# Variants of a minibinder against a bacterial nucleoside phosphorylase

The target was the pyrimidine/purine nucleoside phosphorylase of *Geotalea uraniireducens*. Its site was a patch of β-strands and adjoining loops, which a 69-residue minibinder met with its second and third helices and the loop between them.

Target sequence: MSEFKNVTIIREANVYFNGGVTSRTIIFDSGCKKTLGVMMPGDYEFNTGSAELMEILSGDLDVLLPGADSWQTIKGGESFDVPANAAFKLKVKSLTDYCCSFLD

Starting binder: SYYFSREVLEEVIKFLEELAKEVEGDPELKYLTEQFINMLKQVQNARAMAEVLEIFFEAVARILRRRLQ

Modelled complex:
Amino acid sequence: MSEFKNVTIIREANVYFNGGVTSRTIIFDSGCKKTLGVMMPGDYEFNTGSAELMEILSGDLDVLLPGADSWQTIKGGESFDVPANAAFKLKVKSLTDYCCSFLD
Amino acid sequence: SYYFSREVLEEVIKFLEELAKEVEGDPELKYLTEQFINMLKQVQNARAMAEVLEIFFEAVARILRRRLQ
Repeated sequence: MSEFKNVTIIREANVYFNGGVTSRTIIFDSGCKKTLGVMMPGDYEFNTGSAELMEILSGDLDVLLPGADSWQTIKGGESFDVPANAAFKLKVKSLTDYCCSFLD
Repeated sequence: SYYFSREVLEEVIKFLEELAKEVEGDPELKYLTEQFINMLKQVQNARAMAEVLEIFFEAVARILRRRLQ
């Protein structure tokens, strides 16, 4: 079980989709940023600036990545990458706990 | 953020709508700006608005840096 030590946490939550997606921003001493969050079942679309690593800690979702022909199922313990300057879609099937890392 | 209102969000959206008009001749920047207008319509508080704007400006910066190569 992983943990983050010696980090800055922005205390106010990021809130999207009427509470369907929420997160908190974590800032490391290096200046790197992650978000830890929860997604309720629902359909969502997001855009990237930097490339992202999405780690699904628990949950069940389908993702449609840029350039993909079909949806891919992602479950707890799995992850997916999203390119910089791209859009991706999610079909969240069960309450999902995630960590998003901003790369680069 | 201490204060967040629909009026503040509407002003931020108007700013991006004006930017989309200013970049009308640049399909890449126009598309990006329109995508982020759609994301802003989904935020529910000031922190999420700030996060979306940070992501937007990073995306713009990446395009501009690429073009300067």

Nothing was measured: every structure and outcome here is a computed prediction.

## 1. Ile63Arg

Ile63, in the binder's third helix, only grazed target Asn85. With arginine there, the binder was predicted to hold the target more loosely than the starting design did. Arg63 grazed the same residue, so the contacts did not explain the loss.

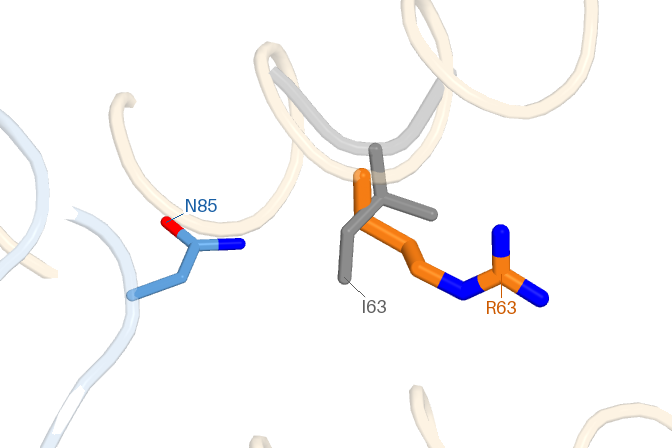
Ile63Arg beside target Asn85, with the old side chain in gray, the new one in orange and the target in blue. Only one of the repeated predictions is pictured each time, with dashes for its possible hydrogen bonds; the description keeps to bonds found in a majority of the models.

## 2. Gln42Trp

Gln42, at the end of helix 2, lay against target Phe17 and shared a main-chain hydrogen bond with it. When tryptophan was introduced, predicted binding declined sharply. The binder could no longer be placed reliably, leaving no contacts to interpret. The bulky indole may have been awkward beside this backbone pairing.

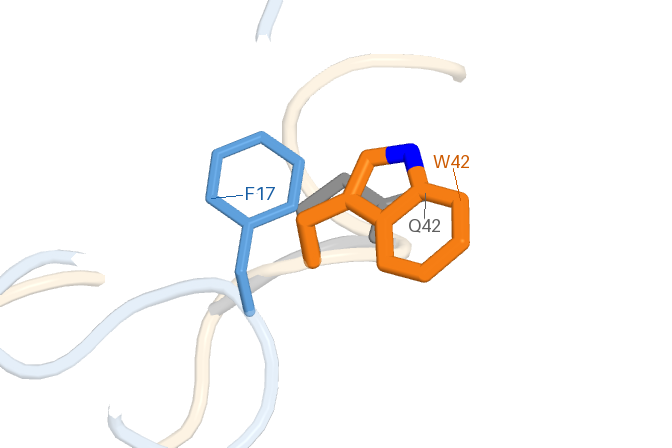
Gln42Trp with target Phe17.

## 3. Met39His + Gln44Thr + Ile63Arg

Met39 in helix 2 rested on target Phe46 and Asn47. Gln44, in the binder's loop, paired its backbone with target Val15 and touched Tyr16 and Asn18, while Ile63 brushed target Asn85. The computed verdict was that binding worsened.

His39 met target Tyr16 and Phe46 and hydrogen-bonded to the Asn47 backbone. Thr44 kept the main-chain pairing but left Tyr16, and Arg63 found no lasting partner. Binder Glu51 also lost its salt bridge to target Lys33. Since Ile63Arg had been unfavorable alone, the other two changes were not necessarily at fault.

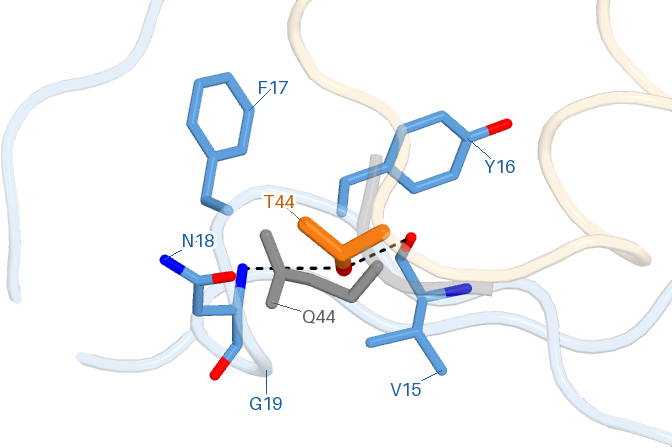
Gln44Thr with target Val15, Tyr16, Phe17, Asn18 and Gly19.

## 4. Ser1Gly + Tyr31Lys

The binder's N-terminal Ser1 scarcely reached target Glu12, and Tyr31 in helix 2 had no consistent partner. Modelled binding was essentially flat against the starting design. Gly1 and Lys31 stayed just as peripheral, which probably explains the indifference, although a few contacts shifted elsewhere.

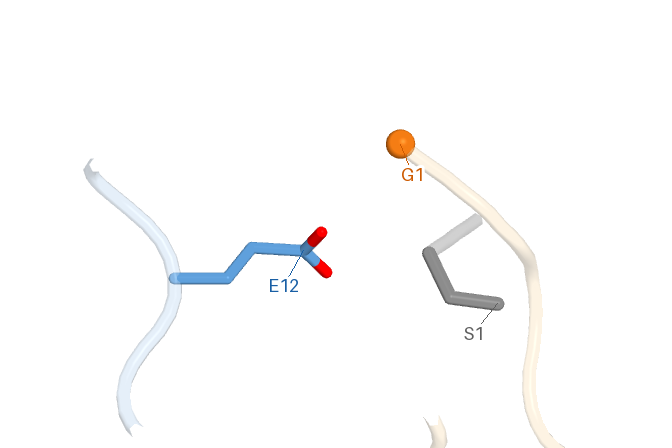
Ser1Gly with target Glu12.

## 5. Ala48Tyr + Arg62Leu

Both positions lay in helix 3. Ala48 nestled against target Asn14, Val15 and Tyr16, while Arg62 touched target Ser50 and Ala84 and formed a salt bridge with Asp104. This form performed far worse than the starting design in the prediction, and gave no trustworthy arrangement of the complex. A phenol ring may not fit where a methyl group sat, and leucine cannot form a salt bridge, but the two effects could not be separated.

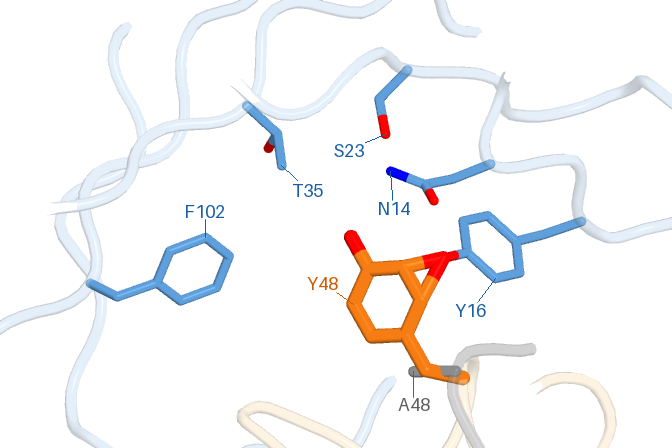
Ala48Tyr, with the old binder laid onto the new pose, among target Asn14, Tyr16, Ser23, Thr35 and Phe102.

## 6. Arg47Thr + Ile55Asn

Arg47, early in helix 3, stretched across target Ile10, Glu12, Ala13 and Asn14, hydrogen-bonding to Asn14 and Thr25. Further along, Ile55 leaned on target Thr48. The variant was predicted to bind much like the starting design, and was not kept.

Thr47 touched Glu12 and bonded to the Ala13 backbone, while Asn55 only skimmed target Asn47 and Gly49. Gains elsewhere may have compensated: binder Gln35 bonded to target Glu45, and binder Met39 shifted onto Tyr16 and Phe17.

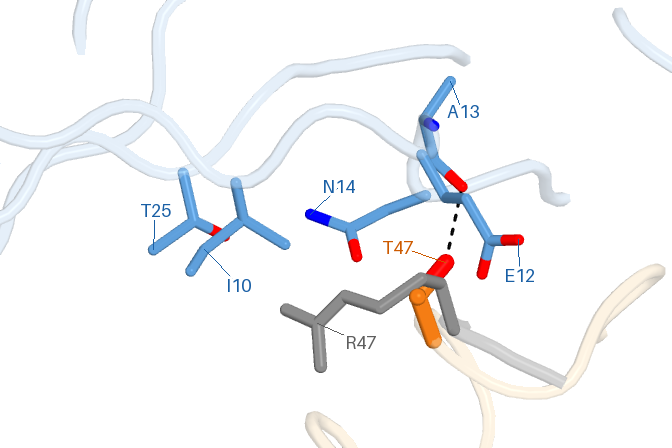
Arg47Thr with target Ile10, Glu12, Ala13, Asn14 and Thr25.

## 7. Val43Tyr

Val43, in the connecting loop, sat against target Tyr16. When tyrosine took its place, computed binding fell steeply, and no dependable pose emerged. Both neighboring binder residues made main-chain bonds to the target, so a large ring between them may have disrupted that close fit. The starting design remained the best design so far.

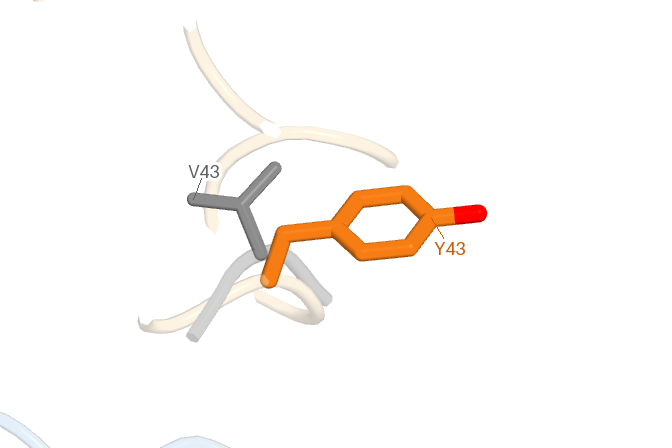
Val43Tyr, with the old binder laid onto the new pose and no target residue near enough to draw.

## 8. Gln35Asn + Glu51Asp

Gln35 in helix 2 made only glancing contact with target Glu45, Asn47 and Ala87. Glu51 in helix 3 formed a salt bridge with target Lys33. The predicted verdict was improved binding, and both changes were carried forward.

Each side chain was shorter by one methylene. Asn35 settled on target Asn47, and Asp51 traded the salt bridge for contact with Asn14 and a hydrogen bond to Tyr16. Binder Tyr31 and Leu32 gained target Asn85, while the far end of helix 3 gave up some contacts. Shorter polar groups perhaps let helix 2 seat more closely, though neither change was tested alone.

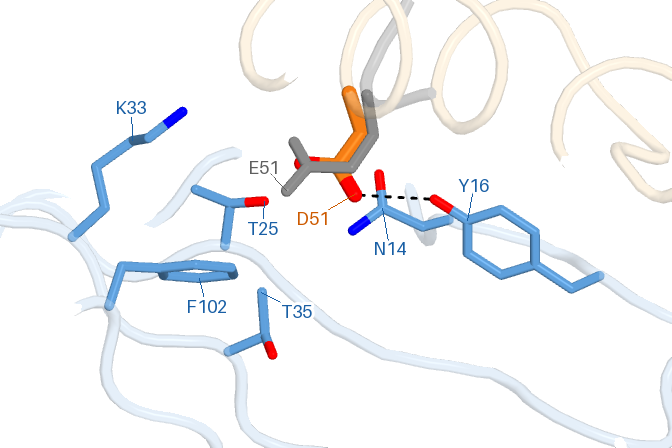
Glu51Asp with target Asn14, Tyr16, Thr25, Lys33, Thr35 and Phe102.

## 9. Phe36His

Phe36 in helix 2 covered target Asn47, Thr48 and Gly49. Histidine left expected binding about level with the best design so far, and phenylalanine was retained. His36 hardly reached Thr48 and Gly49, but new hydrogen bonds, from binder Gln44 to target Asn18 and from binder Ala48 to target Tyr16, may have offset the thinner packing.

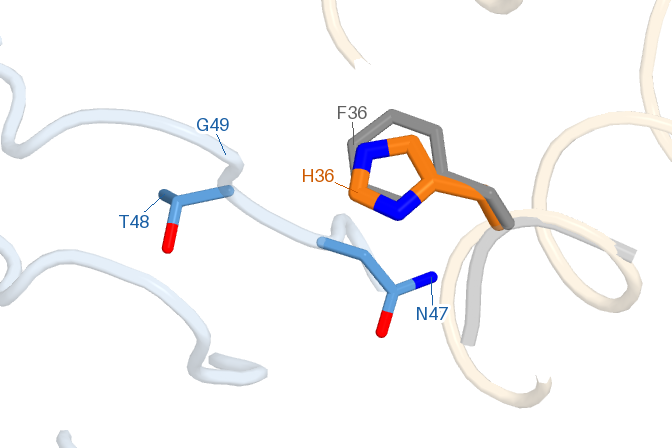
Phe36His with target Asn47, Thr48 and Gly49.

## 10. Gln42Trp

In the design carrying Asn35 and Asp51, Gln42 still lay against target Phe17, backbone bonded to backbone. The tryptophan form was predicted to perform worse than the best design so far.

This time a pose held, and Trp42 kept both interactions, so the local contacts did not account for the decline. Elsewhere, binder Arg47 lost its hydrogen bond to target Asn14, and binder Arg62 gained one to Ser50. Tryptophan was thus disfavored in both backgrounds, even with the backbone pairing intact.

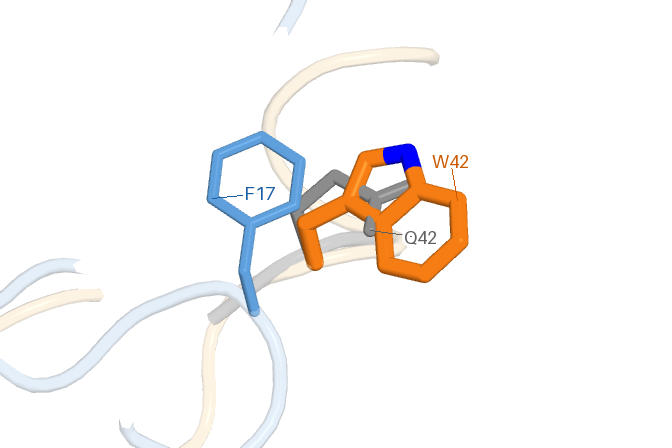
Gln42Trp next to target Phe17.

## 11. Asn45Val + Ala48Tyr

Asn45, in the binder's loop, hydrogen-bonded to the backbone of target Ala13 and Val15, and Ala48 lay close against target Asn14, Val15 and Tyr16. The variant was predicted to bind far more loosely, with no credible placement on the target. Valine's side chain cannot make hydrogen bonds, and tyrosine probably crowded the strand. Ala48Tyr had now featured in two large losses, though never alone.

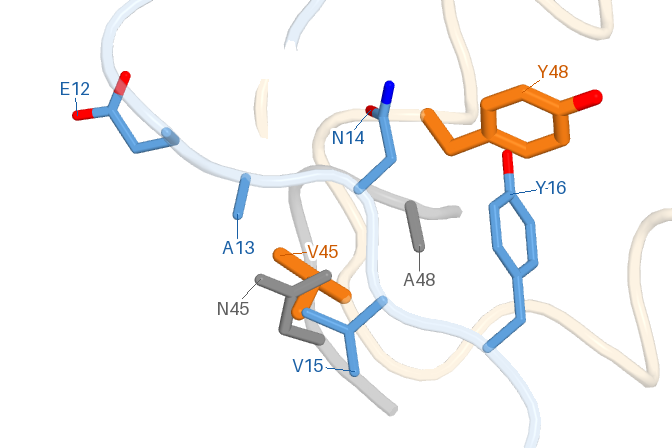
Asn45Val + Ala48Tyr with target Glu12, Ala13, Asn14, Val15 and Tyr16.

## 12. Asn35Tyr + Arg47Thr + Ile55Val

Binder Asn35 rested on target Asn47, Arg47 spanned the target's surface from Ile10 to Asn14 and bonded to Thr25, and Ile55 now touched target Phe102. When the three changes were introduced, modelled binding declined severely, and the pose was too uncertain to read. Arg47Thr and a different replacement of Ile55 had been tolerated in variant 6, which casts suspicion on the bulky Tyr35, although the background also differed.

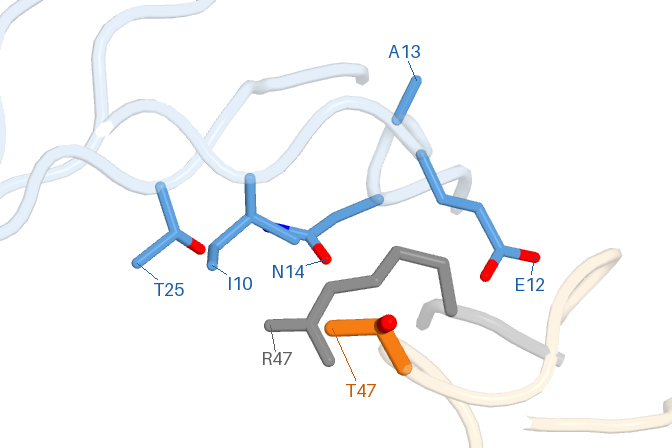
Arg47Thr alongside target Ile10, Glu12, Ala13, Asn14 and Thr25.

## 13. Asn38Lys

Asn38 in helix 2 made no persistent contact with the target. The computed verdict was a slight improvement in binding, and the change was kept. Lys38 formed a salt bridge with target Glu45, presumably because the longer, positive side chain could reach a carboxylate that asparagine could not. Water competes for surface ion pairs, which may be why the gain was small.

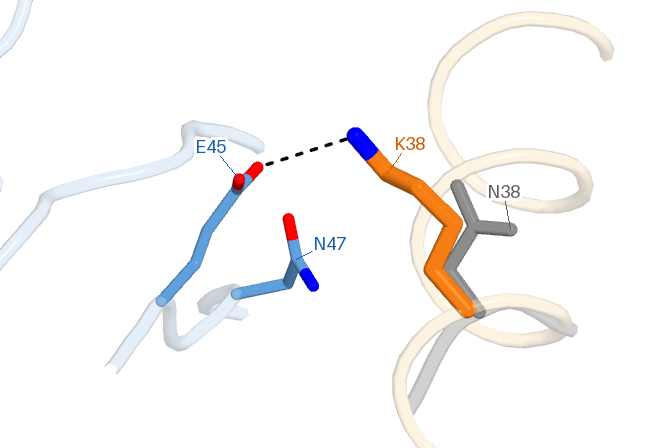
Asn38Lys with target Glu45 and Asn47.

## 14. Tyr31Lys + Met39Gln + Val52Leu

In helix 2, Tyr31 leaned on target Asn85, and Met39 on target Tyr16, Phe46 and Asn47. Val52 in helix 3 also touched Tyr16. Predicted binding went up against the best design so far, and all three changes were adopted.

Lys31 stayed on Asn85 and added a hydrogen bond to its backbone. Gln39 kept Phe46 and bonded to both the backbone and side chain of Asn47, which binder Phe36 no longer touched. Leu52 remained on Tyr16. The added hydrogen bonds are a plausible cause, but no single change can take the credit, and Tyr31Lys had been part of a neutral pair in variant 4, where it lacked a partner.

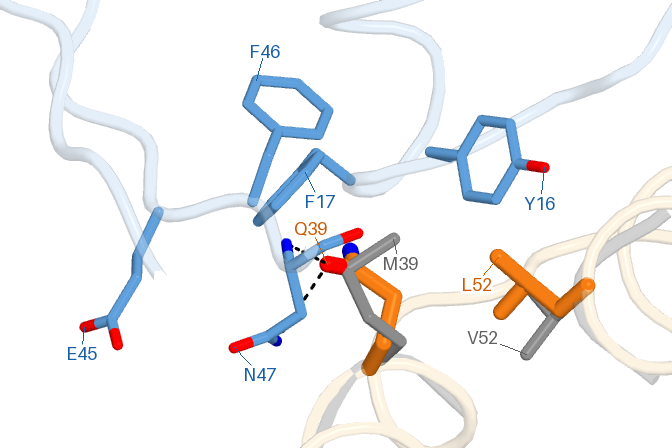
Met39Gln + Val52Leu with target Tyr16, Phe17, Glu45, Phe46 and Asn47.

## The resulting design

Variant 14 was the best overall, carrying Tyr31Lys + Gln35Asn + Asn38Lys + Met39Gln + Glu51Asp + Val52Leu. It was predicted to bind far better than the start, with moderate confidence in the modelled interface.

Final binder: SYYFSREVLEEVIKFLEELAKEVEGDPELKKLTENFIKQLKQVQNARAMADLLEIFFEAVARILRRRLQ

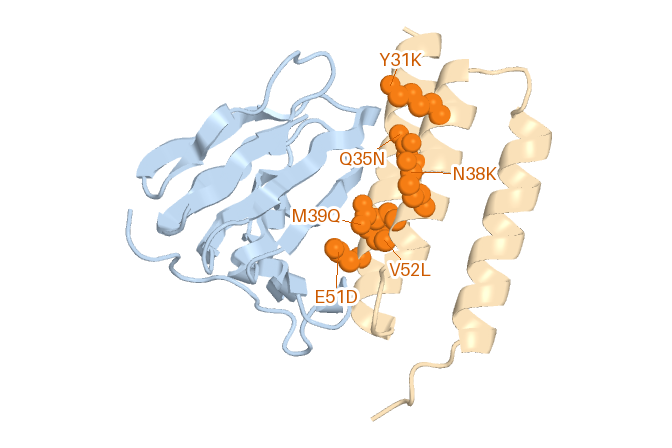
The final complex, with the target in pale blue, the binder in pale orange and side chains that differ from the start as orange spheres.

## What this target wants

The predictions favored a binder whose residues 42 to 45 lay along target Ala13 to Asn18, with main-chain pairing from Gln42 and Gln44 and an amide at position 45 bonding to the target backbone. Around target Tyr16, they favored aliphatic Val43, Ala48 and Leu52, together with a short hydrogen-bond acceptor, Asp51.

On helix 2, the preference was for polar groups of suitable reach: amides at 35 and 39 for target Asn47, and lysines at 31 and 38 for target Asn85 and Glu45. Of these, only Lys38 was isolated as a gain, and a slight one. Binder Phe36 and Arg47 made broad contacts, yet each was replaced in one variant without a net predicted cost.

The main thing to avoid was new aromatic bulk at close-fitting positions: tryptophan at 42, tyrosine at 43 and, judging only from combined changes, tyrosine at 35 or 48. The predictions also disfavored arginine at 63, for no evident structural reason.